Mutants of a minibinder against acyl carrier protein

The target is an acyl carrier protein from Actinomycetes.

Target sequence: MTSPATTGPAYAAVLAEVTDALHTVLDDLELDDTPITPDTRFVEDLDLESIDLVTLTAELGGRYGDRVDFPAWFASLELSDIIGLTVGQLVQYIAGCLR

Starting binder sequence: SNEERAEKLIEEFLIKSFKFAYFLMKEILPLYEEAKKEIEREVEENGDEDPDELRARLYAEFYAWVGEQLKPYRKENKEAKKELEREVREILGQ

Here is the predicted structure of the unmutated complex.
Amino acid sequence: MTSPATTGPAYAAVLAEVTDALHTVLDDLELDDTPITPDTRFVEDLDLESIDLVTLTAELGGRYGDRVDFPAWFASLELSDIIGLTVGQLVQYIAGCLR
Amino acid sequence: SNEERAEKLIEEFLIKSFKFAYFLMKEILPLYEEAKKEIEREVEENGDEDPDELRARLYAEFYAWVGEQLKPYRKENKEAKKELEREVREILGQ
């Protein structure tokens, strides 16, 4: 089910920011040119190592400051949630915090 | 079988890696809470700078520090994954 938070300028801006943060974190691993979409899964589609996901939250934390509580969000996830986590889920969380 | 041995080795590596990352985030959480208190204290005490700009800089500094602390673990994990991949190839005769 698509929600209003998956469309609009705020969502698009957050998606662009998360995409840029991913390229920054994985720059020394040479991401291919495959587009990143809300349905992209960090582990299964990007082959992201678990430690890289922790690094991504730190990178995004530096960009959003106190507006988004990334450590609490990540700590609330079960291991099974992390394995299936999508870019869109992260974007939706950030967009929700910014409202 | 050799395929079963390889699959088990890969599975054990993935589980261990995710548990370690989860442990790291749990260790970061209290550091983050302490940093929040120190940042708010510094913002309150510093009347010469815009509080929102100072807050943004201090959070960026905290998370940059976190990123630096993670680098050795990222390097170790990258090396461990390369070793795993070599072991899997040897098991499978590739």

All structures and changes in binding described here are computed predictions, not measurements.

(1) Asn77Glu alters a residue in the binder's second helix that rests against target Ile51. Relative to the starting design, predicted binding improves, and the mutation is kept. Glu77 hydrogen-bonds to target Ser50 and to the backbone of Ser50 and Ile51, at the start of a helix. Engaging this helix end more fully probably outweighs the like charge of nearby target Glu49.

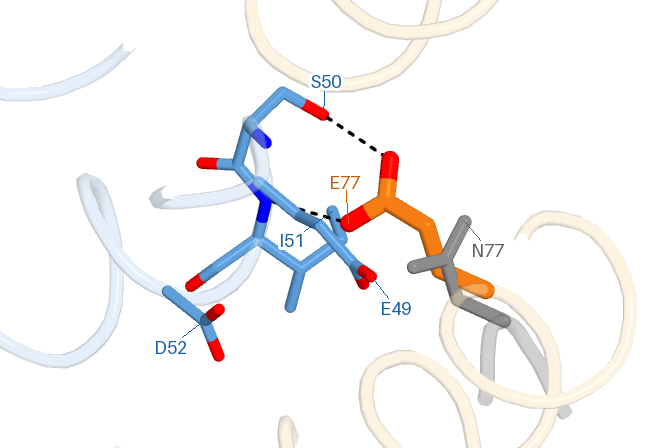
Asn77Glu, with the old side chain in gray, the new one in orange, and target Glu49, Ser50, Ile51 and Asp52 in blue. Each close-up shows one of several predicted models, with close polar atoms joined by dashes; the text goes by what most predictions agree on, which may be fewer bonds.

(2) Arg55Tyr/Tyr59Glu changes two second-helix residues: Arg55 grazes target Asp66, and Tyr59 lies against target Gly65 and Asp66. For binding, the pair is predicted to be very harmful, and it is dropped. The mutant cannot be placed reliably on the target. Replacing an aromatic ring with a carboxylate beside Asp66 may trade packing for repulsion, although neither mutation is tested alone.

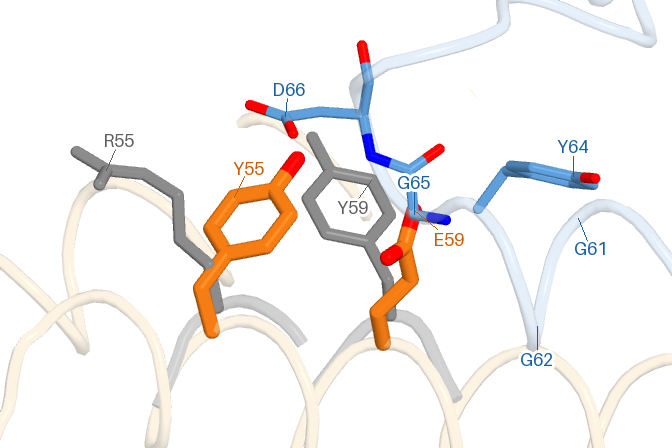
Arg55Tyr/Tyr59Glu, overlaid on the earlier design's pose, near target Gly65 and Asp66.

(3) Ala21Phe/Lys81Thr replaces first-helix Ala21, which touches target Ser50 and Phe74, and second-helix Lys81, which forms a salt bridge with target Asp47. By the model's reckoning, this is a far weaker binder than the best design so far. Phe21 additionally reaches target Leu53 and Val54, while Thr81 gives up the salt bridge and hydrogen-bonds to target Glu49. Binder Phe20, Tyr22 and Val66 lose contacts, suggesting that the large ring shifts the fit, though the lost charge may also matter.

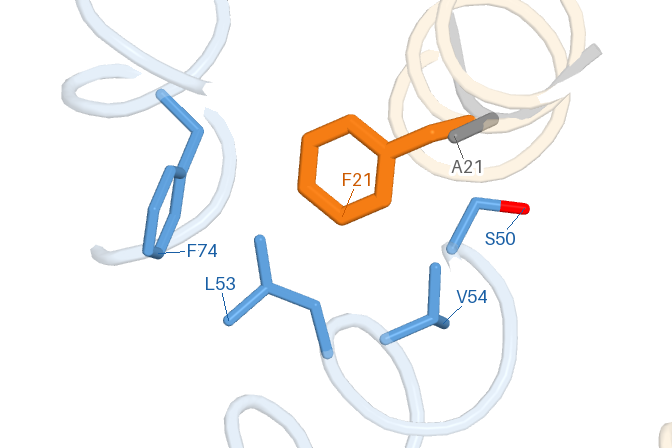
Ala21Phe with target Ser50, Leu53, Val54 and Phe74.

(4) Tyr32His changes a first-helix residue lying against target Asp69 and Pro71. Should it be adopted, the target is expected to be held about as tightly, so Tyr32 stays. His32 touches only Pro71, while binder Leu14 and Met25 pick up contacts elsewhere. A smaller polar ring appears adequate here.

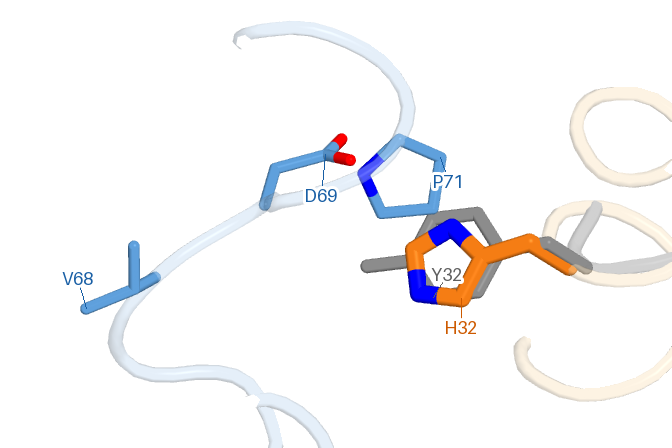
Tyr32His with target Val68, Asp69 and Pro71.

(5) Tyr32Phe removes the hydroxyl from the same tyrosine beside target Asp69 and Pro71. The mutation weakens predicted binding and is set aside. Phe32 retains only Pro71, and binder Tyr22 loses target Phe74. Histidine also gives up the Asp69 contact, so that loss cannot be the whole explanation; the position may prefer some polarity next to an acidic residue.

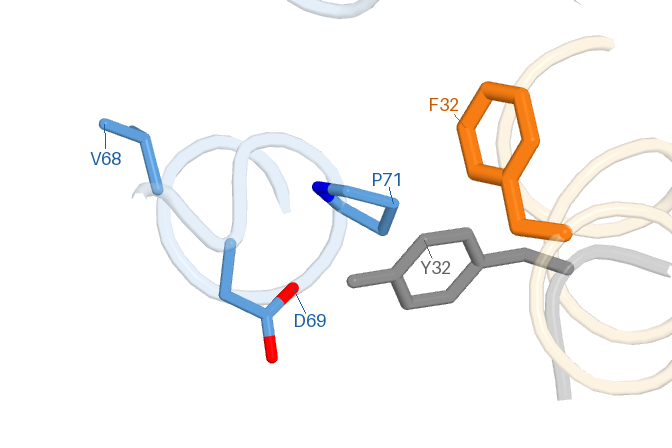
Tyr32Phe with target Val68, Asp69 and Pro71.

(6) Ile15Leu/Arg74Trp involves both helices. Ile15 touches target Leu79, while Arg74 pairs with target Asp52, hydrogen-bonds to the Val25 backbone and contacts Ile51 and Thr55. Relative to the best design so far, computed binding deteriorates sharply. No dependable arrangement of the complex emerges. The rigid indole may be too bulky for a site that accommodates flexible arginine, but a contribution from Leu15 cannot be excluded.

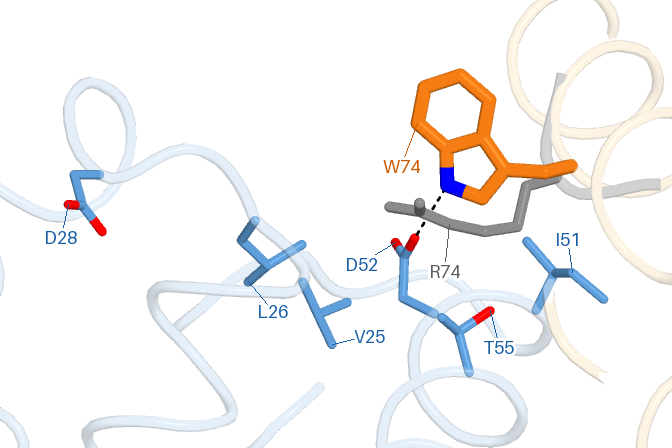
Arg74Trp with target Val25, Asp28, Ile51, Asp52 and Thr55.

(7) Ile10Lys/Pro30Lys replaces two first-helix residues that make no consistent contact with the target. For modelled binding the pair is beneficial, and both mutations are carried forward. Neither lysine engages the target steadily, but binder Met25, Ile28 and Leu29 gain contacts with target Val54, Pro71 and Ala72, respectively. Removing a proline may regularize the helix, and added positive charge may suit this acidic target; the two contributions are not separated.

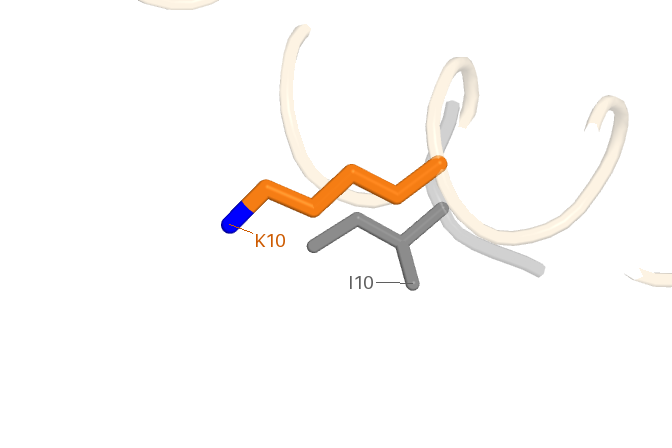
Ile10Lys, with no target residue near enough to be drawn.

(8) Tyr63His alters a second-helix ring that covers target Ala58, Gly61, Gly62 and Pro71. The model rates the mutant a far weaker binder than the best design so far. His63 reaches only the two glycines; binder Tyr32 also loses its hydrogen bond to target Asp69, and binder Tyr59 its contact with target Gly65. Glycines leave a shallow surface on a helix, which probably needs a large ring to fill it.

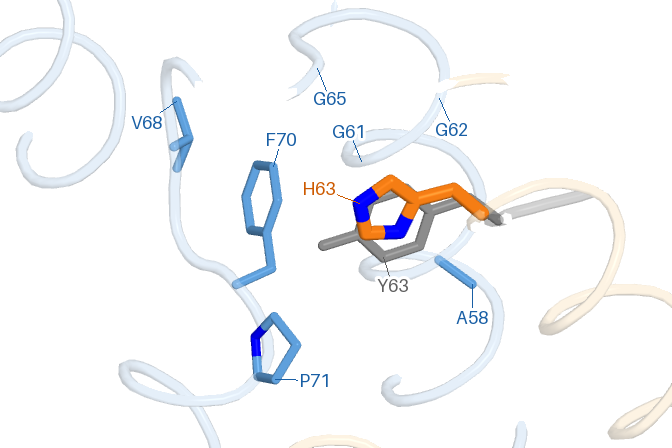
Tyr63His with target Ala58, Gly61, Gly62 and Pro71.

(9) Tyr22Lys/Met25Leu changes adjacent turns of the first helix. Tyr22 hydrogen-bonds to the backbone of target Leu77 and touches Ile82, while Met25 contacts target Val54, Pro71 and Phe74. With both mutations, the target is predicted to be held more tightly, and this becomes the best design so far. Lys22 keeps the tyrosine's partners and adds a hydrogen bond to the backbone of target Ala75; Leu25 sits against target Val54, Thr57 and Phe74. An amino group plausibly suits the free carbonyls at a helix end, although this mutant alone cannot apportion the gain.

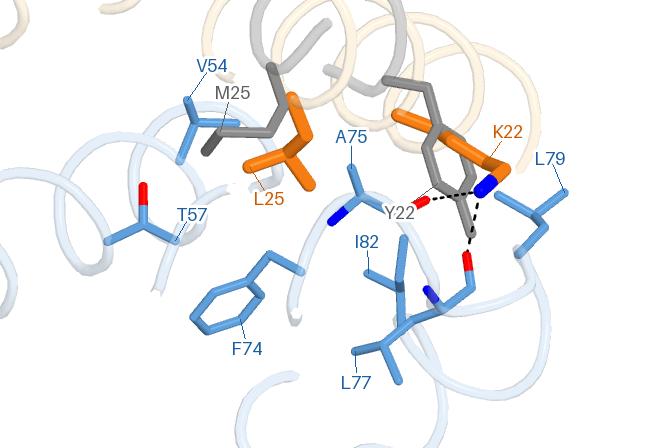
Tyr22Lys/Met25Leu with target Val54, Thr57, Phe74, Ala75, Leu77 and Ile82.

(10) Arg74Val shortens the side chain that pairs with target Asp52, bonds to the Val25 backbone and touches Ile51. The mutation has little effect on predicted binding and is not kept. Val74 retains only Ile51, while binder Phe18 shifts toward target Glu78 and Leu79, and binder Lys22 gains a salt bridge with Glu78. The arginine's polar contacts thus seem dispensable or replaceable, which points to bulk or to Leu15 as the problem in mutant 6.

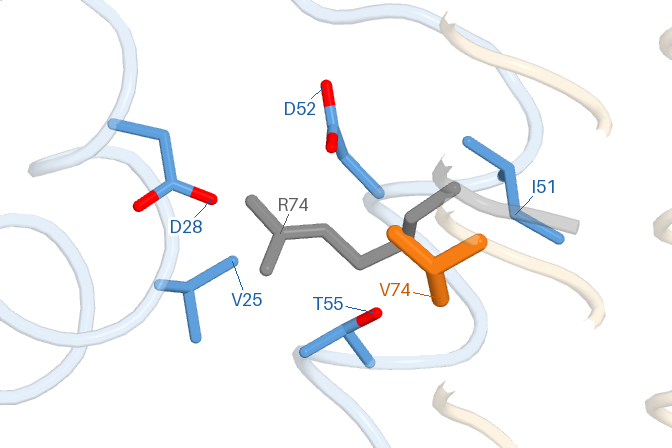
Arg74Val with target Val25, Ile51, Asp52 and Thr55.

(11) Leu25Met/Val66Ile restores methionine where Leu25 touches target Val54, Thr57 and Phe74, and enlarges second-helix Val66, which meets target Ala58. Relative to the best design so far, predicted binding persists essentially unchanged, and neither mutation is retained. Met25 exchanges target Thr57 for Pro71, and Ile66 only brushes Ala58. Either hydrophobic residue seems to serve at position 25, hinting that Lys22 matters more in mutant 9.

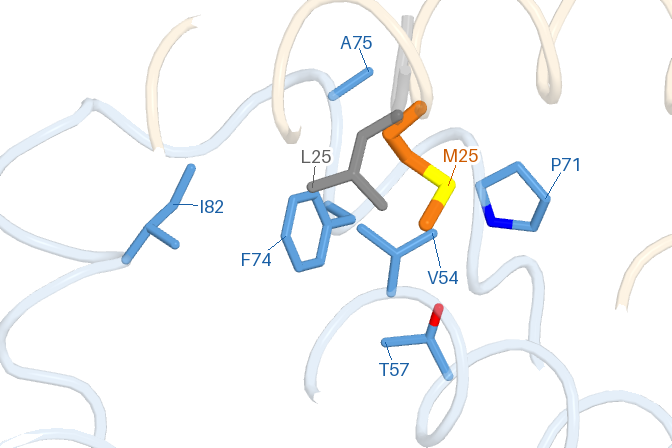
Leu25Met with target Val54, Thr57, Pro71 and Phe74.

(12) Val66Ile, now alone, adds one carbon to the side chain facing target Ala58. For computed binding it is inconsequential, and Val66 stays. Ile66 contacts Ala58 and finds no new partner. This makes it unlikely that two opposing effects cancel in mutant 11.

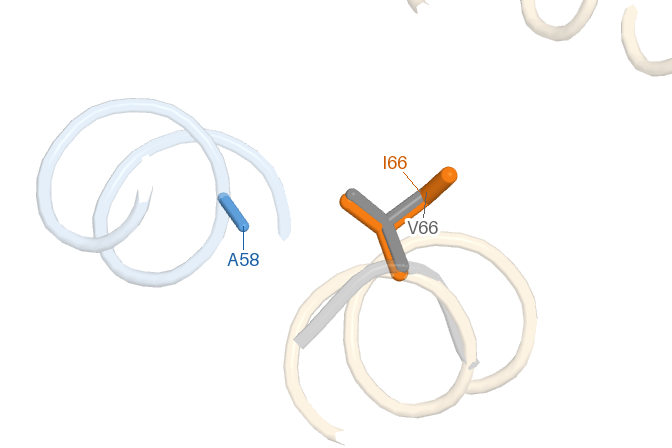
Val66Ile with target Ala58.

(13) Glu77Asp shortens the binder residue that hydrogen-bonds to target Ser50 and the backbone of Ser50 and Ile51. By the model's reckoning, the mutant binds about as well as the best design so far, which stands. Asp77 loses the bond to the serine side chain but keeps both backbone bonds, and binder Lys78 gains salt bridges with target Glu49 and Asp52. Either carboxylate apparently can cap this target helix.

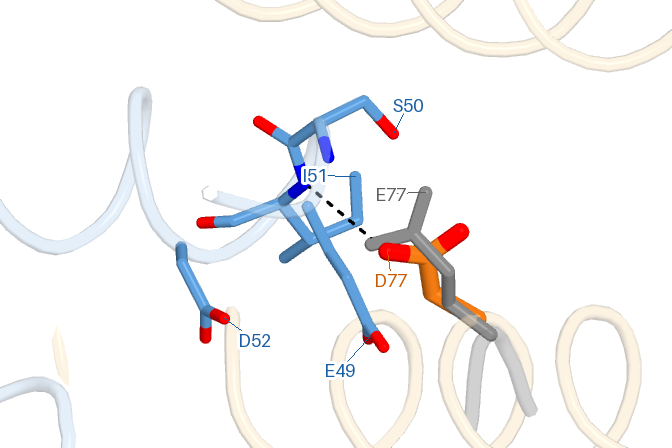
Glu77Asp with target Glu49, Ser50, Ile51 and Asp52.

(14) Leu25Met/Leu29Gln alters two first-helix leucines, one against target Val54, Thr57 and Phe74, the other against target Pro71, Ala72 and Ala75. Should the pair be adopted, the target is expected to be held about equally tightly, so both leucines remain. Met25 adds Pro71 to the leucine's partners, whereas Gln29 touches only Pro71. The packing lost at position 29 may be minor, or offset by contacts gained elsewhere.

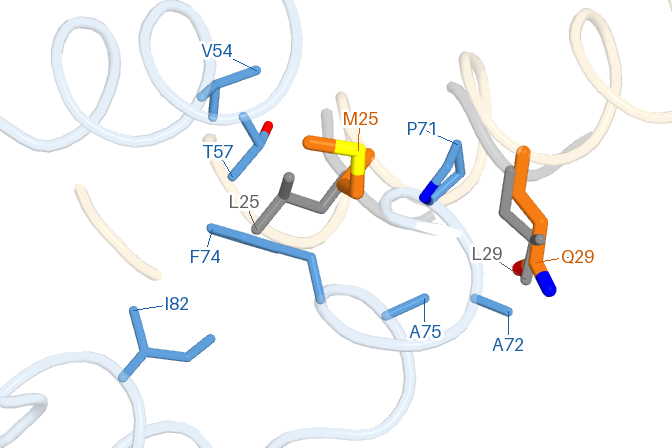
Leu25Met/Leu29Gln with target Val54, Thr57, Pro71, Ala72, Phe74 and Ala75.

(15) Ala21His/Arg55Tyr replaces the alanine against target Ser50 and the arginine that skims target Asp66. The pair greatly weakens predicted binding and is discarded. His21 hydrogen-bonds to target Ser50 and the Ile51 backbone, and Tyr55 remains marginal, but binder Phe18 moves off target Val43, Ser50 and Ile83. As in mutant 3, a large residue at position 21 may disturb neighboring packing. Tyr55 also occurs in mutant 2, however, and could share responsibility.

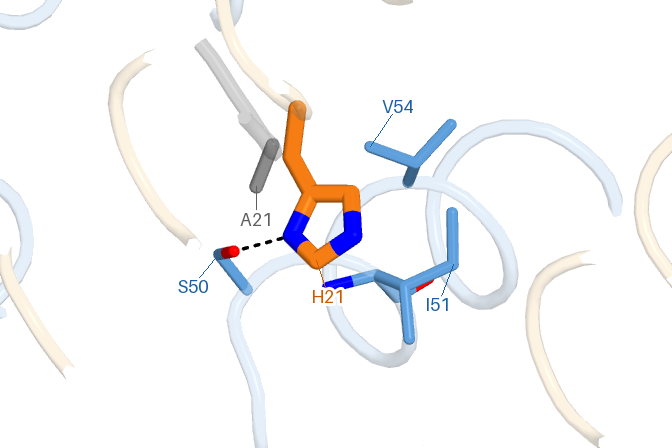
Ala21His with target Ser50, Ile51 and Val54.

(16) Tyr32Arg/Glu77Leu replaces two hydrogen-bonding residues, Tyr32 at target Asp69 and Glu77 at target Ser50 and Ile51. Relative to the best design so far, modelled binding holds, and the pair is not taken up. Arg32 forms a salt bridge with Asp69 and still touches target Pro71, while binder Leu77 rests on target Glu49 and Ile51 without hydrogen bonds. The new salt bridge, or leucine's packing without charge repulsion, may make up for the lost helix cap.

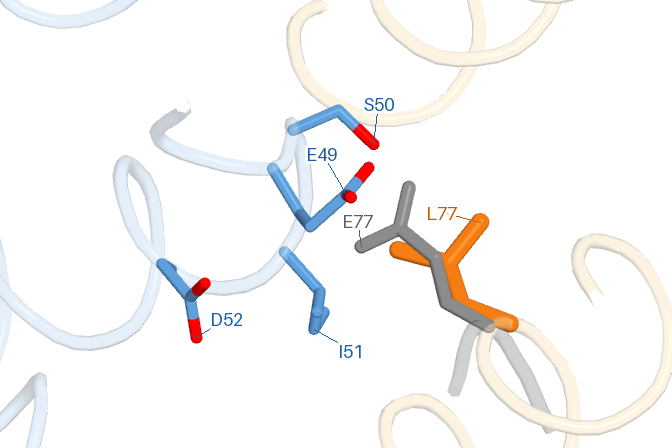
Glu77Leu with target Glu49, Ser50, Ile51 and Asp52.

The best design overall is mutant 9, which carries Ile10Lys/Tyr22Lys/Met25Leu/Pro30Lys/Asn77Glu and is predicted to bind far better than the starting design.

Final binder sequence: SNEERAEKLKEEFLIKSFKFAKFLLKEILKLYEEAKKEIEREVEENGDEDPDELRARLYAEFYAWVGEQLKPYRKEEKEAKKELEREVREILGQ

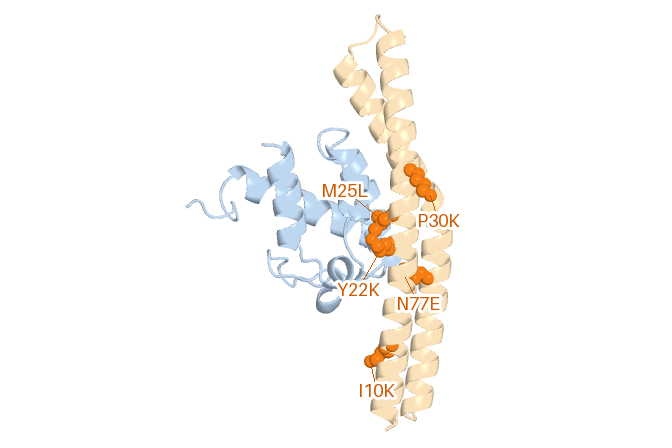
The final complex, with the target in pale blue, the binder in pale orange and side chains that differ from the start as orange spheres.

The predictions favor a binder that covers the target's helical face with hydrophobic side chains and meets its helix ends with polar ones. Tyrosine at binder position 63, over target Ala58, Gly61, Gly62 and Pro71, has the clearest support. Paired mutations also suggest keeping Tyr59 against target Gly65 and Asp66, and a small residue at position 21 beside target Ser50. Leucine or methionine serves at position 25, and valine or isoleucine at 66. Binder Phe18 packs extensively but is not varied.

Among polar residues, the predictions favor glutamate or aspartate at binder position 77, probably lysine at 22, and a side chain capable of hydrogen bonding at 32. Lysines at 10 and 30 are favored as a pair, whereas the salt bridge from Arg74 appears optional. They argue against histidine at 63 and phenylalanine at 32 and, less certainly because these changes come in pairs, against bulky rings at 21 or 74 and an acidic residue at 59.